# Substitutions in a nanobody directed at a viral cathepsin

The starting design was a 113-residue nanobody (VHH) for which modelling found no reliable placement on its target, a viral cathepsin from Papilionoidea, possibly represented by a single domain. All structures were computed, and every effect on binding is a prediction drawn from them rather than a measurement.

Target sequence: MATSASELKRPFYDVNDAEALFEKFVKDFNKSYKDDADREKHYQAFIKSLHTINELNSRGGSATYGINQFADYTEDEHICCCMNKRSKC

Starting nanobody: QVQLVESGGGLVQPGRSLRLSCAASGYTVSLYTIAWYRQAPGKQRELVASIRSSGKTVYADSVKGRFTISRDNGKNTVYLQMNSLKPEDTAVYYCNVAYDDYWGQGTQVTVSS

Structure prediction before any mutation:
């Protein structure tokens, strides 16, 4: 039952990992959110980023991926970043 | 392989209550952040309430004190109890896992005299 979990990484984060990681991320990158719902949306996006990071790191390539200032970006924020003149957010 | 199915919507008068259900298959709901969203005609989909695997809950300001999100692990289901319903709560309600891009059909809630 835990066969796939034995490989290199975990396909999900338990509550202690994701919540604590997000609290640290918010402090490290000085994140500010409009209200509780906005913070929760970005927390959900952060969880998705953690899964993506884990997937990329599991592929055995030479690159190592980690949490950066964009880890809480929603899909709309990523699209906006690429389209904006500030084509770099 | 993995599905979340919304149910429990309907037409109700202002001030009344409804309970929405989000039944999961392929997920163990206690391991994930599950959230309710809603979308009214002409508006963007917005977060209503979230329950994290820890049991911590988060609510939009517009529903605090009126709506309660809860989880029944035995039935693998997440609920949204909606009390004191107002016409502005009229929307299609969706449940979702935090990192999943799939959206079901939702369940319509209409609050009208």

Residues are numbered sequentially along each chain, not by an antibody scheme. Substitutions were always in the binder, and each variant was compared with the working design, the best obtained up to that point.

## 1. Positions 31 and 50

Threonine was introduced in place of both Leu31 in CDR1 and Ser50 in CDR2, neither of which had assignable contacts. The variant's predicted affinity came out behind that of the starting design. It too lacked a dependable placement, leaving the decline unexplained.

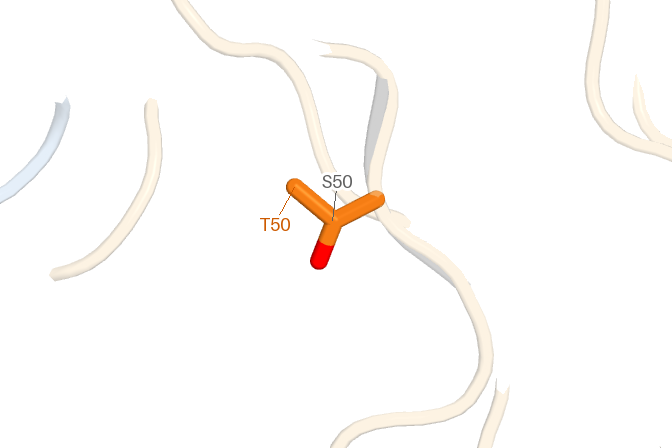
Threonine in place of Ser50 on superimposed binders, with no target residue near enough to draw; close-ups show old side chains in gray, new ones in orange and target residues in blue. Only one of the repeated predictions is pictured each time, with dashes for its possible hydrogen bonds; the description keeps to bonds found in a majority of the models.

## 2. Positions 52 and 54

Glycine was put in place of Arg52 and Ser54, two CDR2 residues without defined partners. The computed outcome for target engagement was a loss. The binder remained unplaced, although removing two polar side chains may have cost hydrogen-bonding opportunities or loosened the loop.

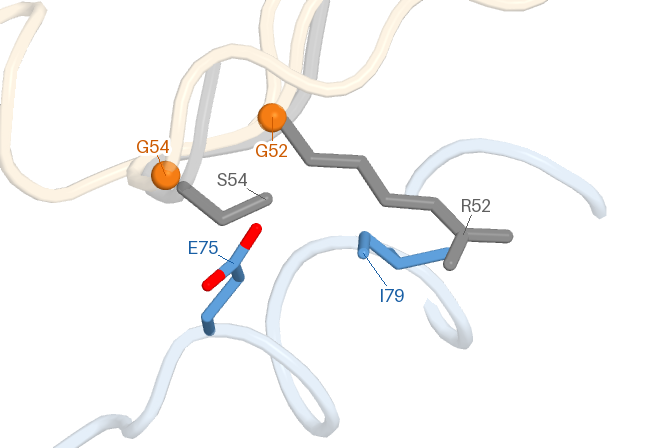
Glycine in place of Arg52 and Ser54 on superimposed binders, with target Glu75 and Ile79.

## 3. Positions 58 and 59

This variant carried isoleucine in place of Val58 and glutamate in place of Tyr59, both CDR2 positions without established contacts. The modelled interaction lost strength. No settled orientation emerged, and the effects of the added bulk and added charge could not be separated.

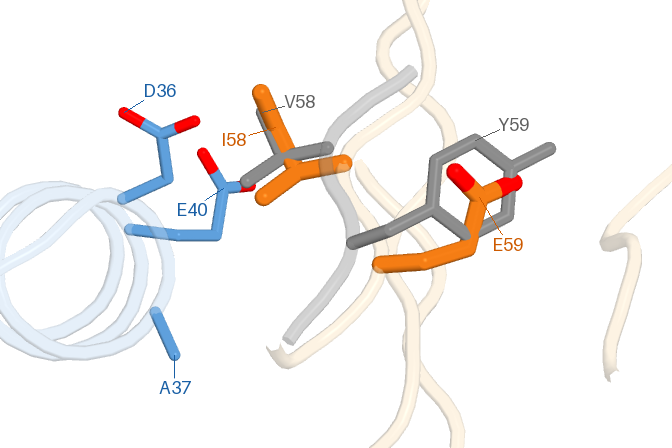
Isoleucine in place of Val58 and glutamate in place of Tyr59, with target Asp36, Ala37 and Glu40.

## 4. Positions 35 and 59

Leucine in place of Ala35 in CDR1 was combined with phenylalanine in place of Tyr59; neither original residue had a known partner. With these substitutions, the nanobody became a weaker predicted binder. Both increased hydrophobicity, but no trustworthy interface formed to explain the result.

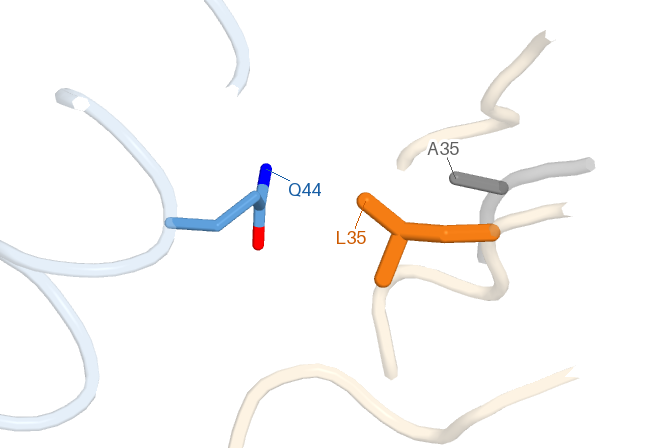
Leucine in place of Ala35, with target Gln44.

## 5. Positions 50 and 56

Glycine was introduced in place of Ser50 and alanine in place of Lys56, two CDR2 residues with undefined contacts. The pair was expected to weaken binding. A hydroxyl and a positive charge were removed, but the complex stayed too uncertain to show whether either mattered.

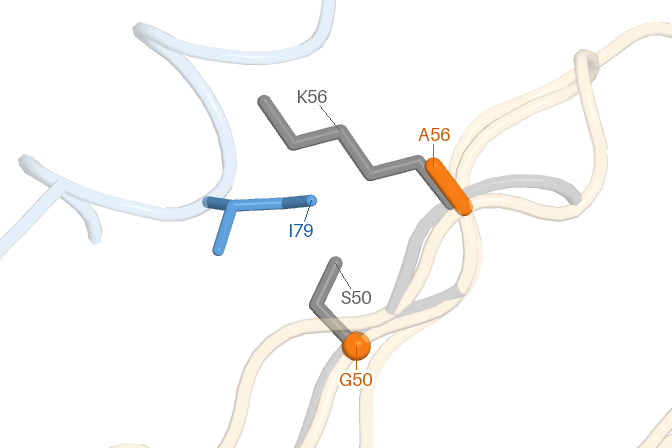
Glycine in place of Ser50 and alanine in place of Lys56 on superimposed binders, with target Ile79.

## 6. Positions 53 and 58

Isoleucine was put in place of both Ser53 and Val58 in CDR2, again without prior contacts to compare. Predicted affinity came out ahead of the starting design, and this variant became the working design.

The binder now adopted a defined position against a largely helical face of the target. Ile58 packed against target Asp36 and Glu40, while Ile53 grazed target Asn16. The larger nonpolar side chains may have helped seat CDR2. Neither could be credited alone, and Ile58 had also appeared, with Glu59, in the unfavorable variant 3.

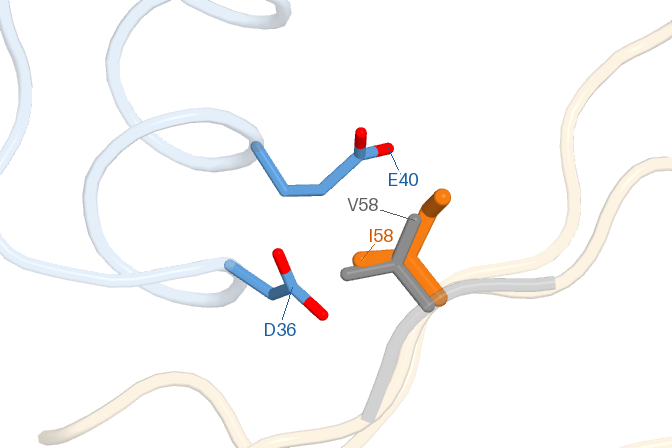
Isoleucine in place of Val58, with target Asp36 and Glu40.

## 7. Positions 50 and 58

Asparagine was introduced in place of Ser50, and valine was restored in place of Ile58. Ser50 had hydrogen-bonded to target Glu40, and Ile58 had packed against that residue and target Asp36. The predicted outcome was a large loss, and the binder's placement became uncertain. Both substitutions altered the fit around Glu40, possibly displacing the hydrogen bond while reducing the packing beside it.

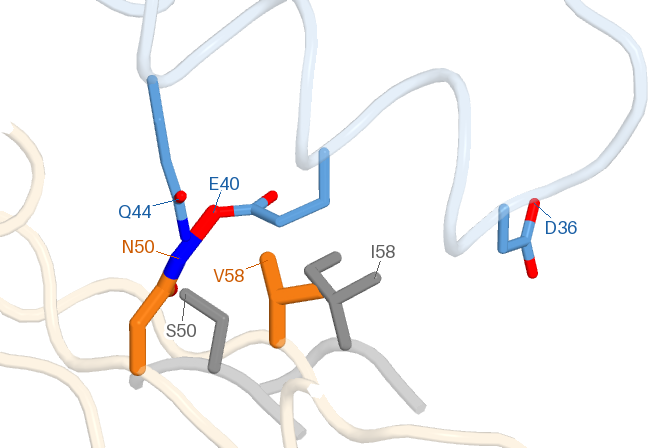
Asparagine in place of Ser50 and valine in place of Ile58, with target Asp36, Glu40 and Gln44.

## 8. Positions 98 and 99

In CDR3, leucine was put in place of Ala98 and tryptophan in place of Tyr99. Ala98 had rested on target Gln44, and Tyr99 on target Ile47, Lys48 and His51. The modelled interaction lost much of its strength, and no reliable arrangement remained. Two enlarged neighbors may have been too bulky for this stretch of helix.

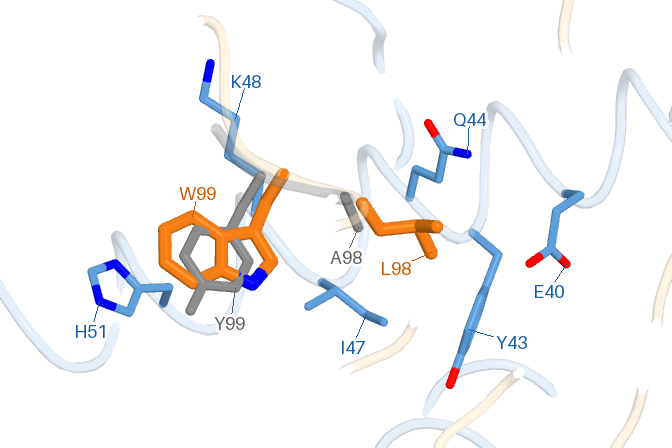
Leucine in place of Ala98 and tryptophan in place of Tyr99, with target residues including Gln44, Ile47, Lys48 and His51.

## 9. Positions 50 and 52

Tyrosine in place of Ser50 accompanied lysine in place of Arg52. Alongside the Ser50 hydrogen bond to target Glu40, Arg52 had formed salt bridges with target Glu19 and Glu40 and packed against target Tyr43. The nanobody became a far weaker predicted binder, without a defined position. Tyrosine may have crowded Glu40, and lysine lacks the broad guanidinium group that helps arginine span two carboxylates.

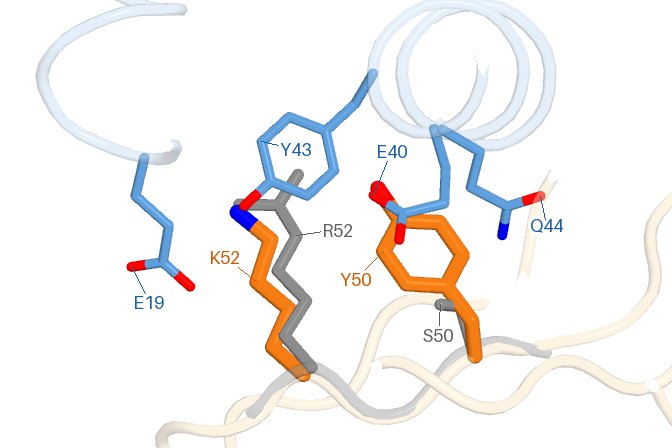
Tyrosine in place of Ser50 and lysine in place of Arg52 on superimposed binders, with target Glu19, Glu40, Tyr43 and Gln44.

## 10. Positions 33 and 99

Histidine was introduced in place of Thr33 in CDR1 and glutamate in place of Tyr99. Thr33 had lightly contacted target Glu40, Gln44 and Ile47, while Tyr99 had covered target Ile47, Lys48 and His51. The pair was expected to weaken binding greatly, and the complex became ill-defined. Glutamate could in principle pair with Lys48, but it offered no ring for packing; histidine may also have fitted poorly.

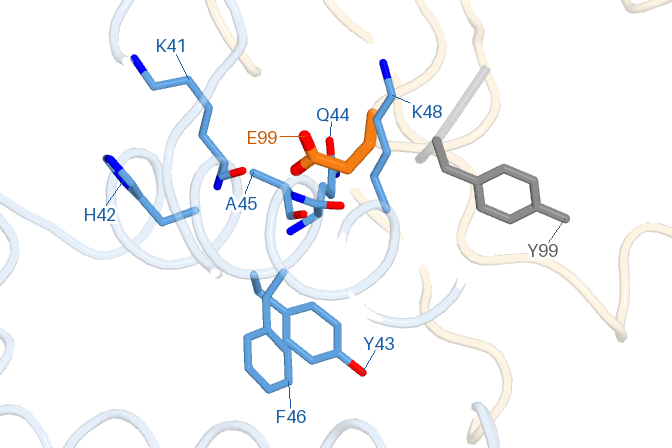
Glutamate in place of Tyr99 on superimposed binders, with target residues including Tyr43, Gln44 and Lys48.

## 11. Positions 52 and 99

This variant had lysine in place of Arg52, which had bridged target Glu19 and Glu40, and phenylalanine in place of Tyr99, which had lain against target Ile47, Lys48 and His51. Its computed affinity came out far behind, with no dependable placement. Retaining a positive charge and an aromatic ring was insufficient, suggesting that the guanidinium, the hydroxyl or both mattered.

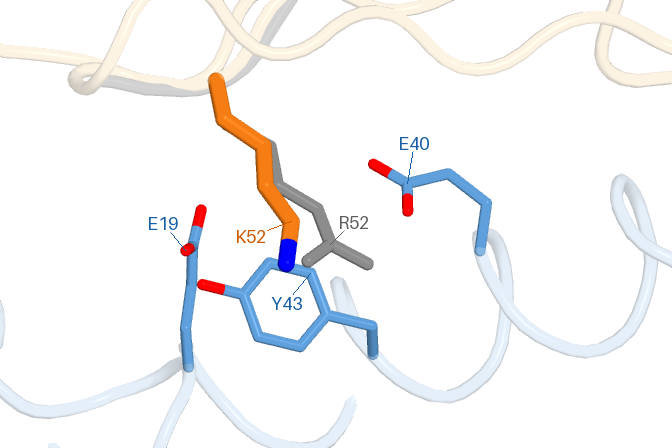
Lysine in place of Arg52 on superimposed binders, with target Glu19, Glu40 and Tyr43.

## 12. Positions 52 and 54

Lysine in place of Arg52 was paired with aspartate in place of Ser54. Both original residues had engaged target Glu19, by a salt bridge and a hydrogen bond respectively. The predicted outcome was a large loss, and the orientation was again unresolved. Aspartate probably repelled Glu19. All three Lys52 variants had fared badly, implicating the loss of arginine, though each carried a second substitution.

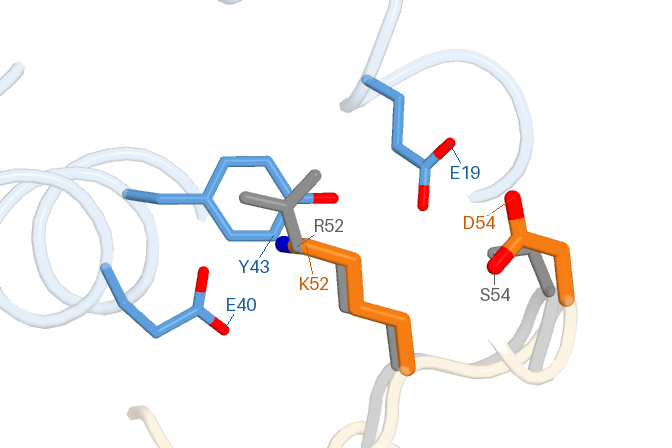
Lysine in place of Arg52 and aspartate in place of Ser54 on superimposed binders, with target Glu19, Glu40 and Tyr43.

## 13. Positions 100 and 101

In CDR3, proline was put in place of Asp100 and glutamate in place of Asp101. Asp100 had no persistent partner, whereas Asp101 had formed a salt bridge with target Lys48. The modelled interaction gained considerable strength, and this variant became the working design.

Glu101 kept the salt bridge, and Pro100 stayed clear of the target. New packing appeared in the framework, between binder Tyr37 and target Gln44 and between binder Leu47 and target Lys41. A stiffer loop, the longer reach of glutamate or both may have let the framework settle closer.

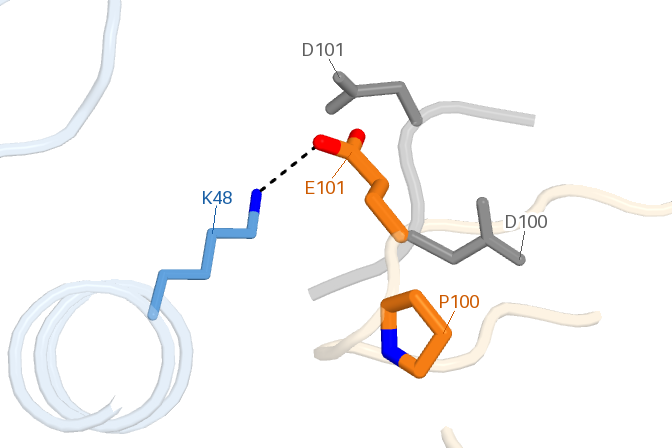
Proline in place of Asp100 and glutamate in place of Asp101 on superimposed binders, with target Lys48.

## 14. Positions 29 and 59

Isoleucine was introduced in place of Val29 in CDR1, which had no lasting contact, and asparagine in place of Tyr59, which had brushed target Asp36 and Ala37. The nanobody became neither a clearly tighter nor a clearly weaker predicted binder, and the working design was retained. Ile29 found no partner and Asn59 only skimmed Asp36, consistent with peripheral roles.

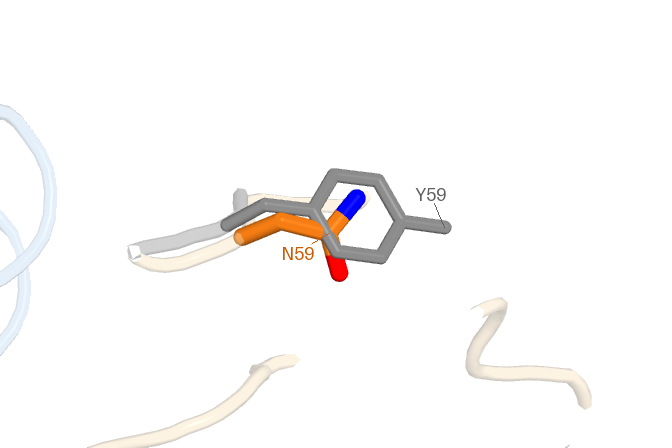
Asparagine in place of Tyr59, with no target residue near enough to draw.

## 15. Positions 35 and 53

Arginine in place of Ala35 was combined with valine in place of Ile53. Ala35 had been in slight contact with target Gln44, and Ile53 with target Val15 and Asn16. The pair was expected to weaken binding sharply, and the defined placement disappeared. A long, charged side chain may not have fitted beside Gln44, although the shortening at position 53 could have contributed.

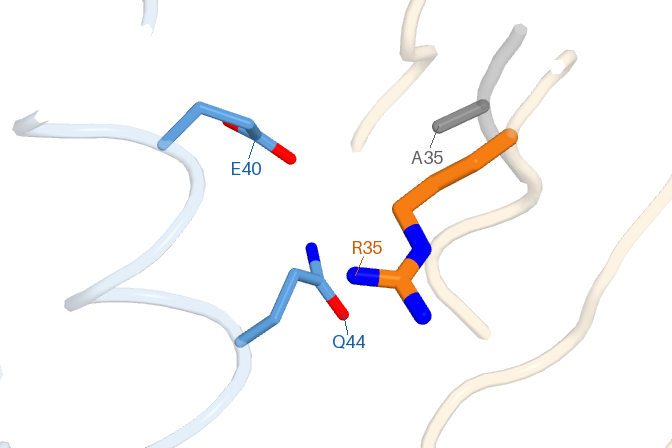
Arginine in place of Ala35, with target Glu40 and Gln44.

## 16. Positions 33 and 99

Tyrosine was put in place of Thr33 and arginine in place of Tyr99. Thr33 had grazed target Glu40, Tyr43 and Ile47, and Tyr99 had packed against target Lys48 and His51. Predicted affinity came out far behind the working design, and the binder could not be placed reliably. Arginine brought a like charge toward Lys48, while the new ring at position 33 may have disturbed the fit.

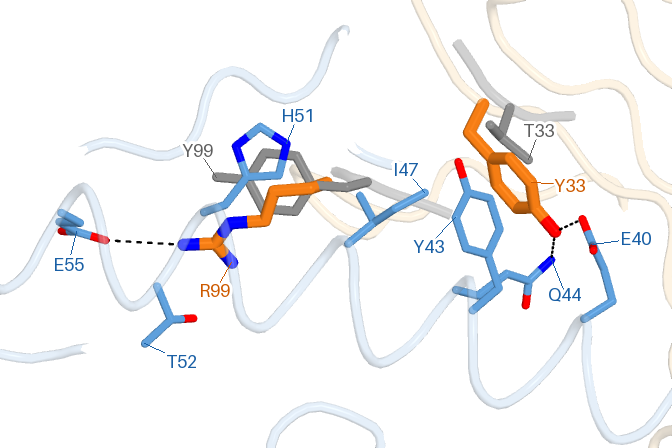
Tyrosine in place of Thr33 and arginine in place of Tyr99, with target residues including Glu40, Tyr43, Ile47 and His51.

## 17. Positions 35 and 54

This variant carried leucine in place of Ala35, which had just reached target Gln44, and glycine in place of Ser54, which had hydrogen-bonded to target Glu19. The computed outcome was a large loss.

The binder remained placed, but Gly54 made no stable contact and Arg52 no longer packed against Glu19. Leu35 still only brushed Gln44, while binder Tyr37 lost both its hydrogen bond and its packing there. The substitutions probably disrupted two separate anchoring points.

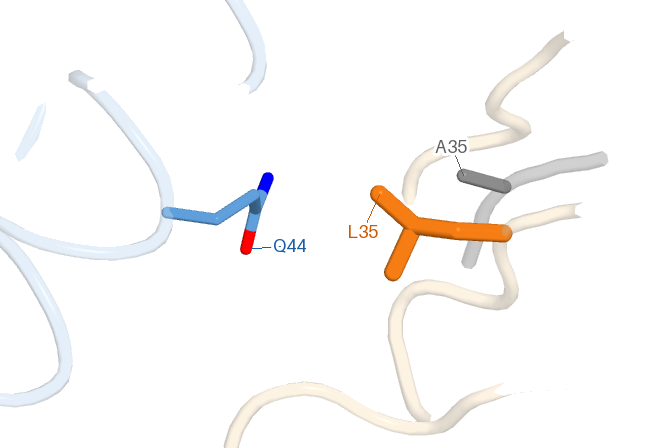
Leucine in place of Ala35, with target Gln44.

## 18. Positions 33 and 101

Tryptophan was introduced in place of Thr33 and tyrosine in place of Glu101. Thr33 had made marginal contact with target Glu40, Tyr43 and Ile47, and Glu101 had formed a salt bridge with target Lys48. The modelled interaction lost strength.

Trp33 hydrogen-bonded to Glu40 and packed against target Glu40, Tyr43, Gln44 and Ile47, and binder Ala98 gained contact with Ile47. However, Tyr101 only packed against Lys48, and the salt bridge from Arg52 to target Glu19 disappeared. Binder Tyr37 and Tyr99 also lost packing on Gln44 and Lys48, respectively. The added surface apparently did not compensate for these losses.

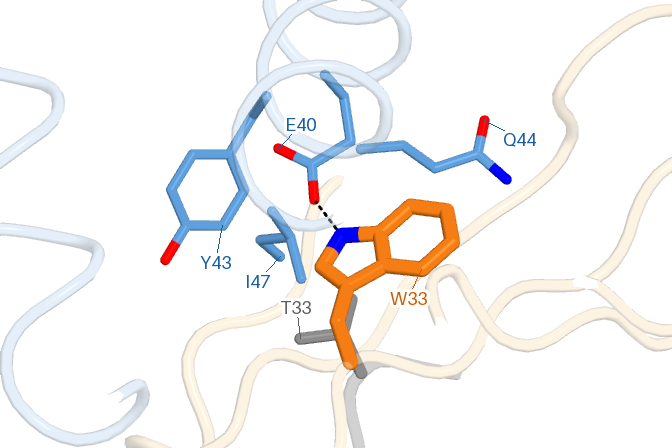
Tryptophan in place of Thr33, with target Glu40, Tyr43, Gln44 and Ile47.

## 19. Positions 28 and 56

Proline was put in place of Thr28 in CDR1, which had no regular partner, and arginine in place of Lys56, which had lightly touched target Glu19. The nanobody became a tighter predicted binder, and this variant became the working design.

Pro28 remained off the interface, while Arg56 grazed target Glu19 and Glu23. Arginine may have suited this acidic patch, and proline may have stiffened CDR1, but such slight contacts did not establish the cause.

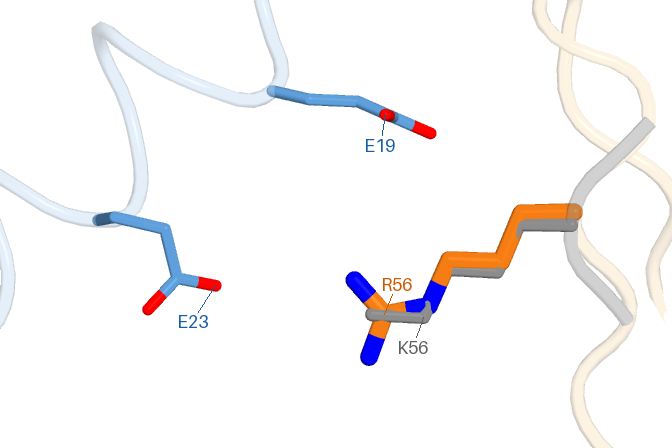
Arginine in place of Lys56, with target Glu19 and Glu23.

## The final design and the target's preferences

Variant 19 was the best overall, with a confidently modelled interface and predicted binding far better than at the start. It carried Pro28, Ile53, Arg56, Ile58, Pro100 and Glu101.

Final nanobody: QVQLVESGGGLVQPGRSLRLSCAASGYPVSLYTIAWYRQAPGKQRELVASIRISGRTIYADSVKGRFTISRDNGKNTVYLQMNSLKPEDTAVYYCNVAYPEYWGQGTQVTVSS

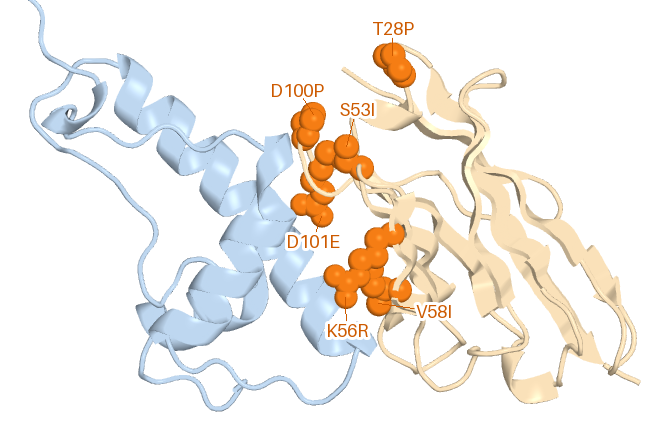
The final complex, with the target in pale blue, the binder in pale orange and side chains that differ from the start as orange spheres.

Since substitutions came in pairs, individual preferences remained inferences. At the target's acidic patch, the predictions favored Arg52 bridging Glu19 and Glu40, flanked by the small hydrogen-bond donors Ser50 and Ser54. They also favored nonpolar Ile58 against target Asp36 and Glu40, with Ile53 and Arg56 at the margin.

Target Gln44 accepted hydrogen bonds from binder Tyr37 and Asn96 and packing from Ala98. In the framework, binder Leu47 covered target Ala37, Glu40 and Lys41, and binder Lys64 paired with target Asp36. Near target Lys48 and His51, the predictions favored aromatic Tyr99 and acidic Glu101, with proline between them.

The predictions argued against lysine at binder position 52, larger residues at 33, 35, 50 and 98, glycine or aspartate at 54, replacing Tyr99, and removing the charge at 101. Overall, they favored matched charges and well-placed hydrogen bonds over added bulk.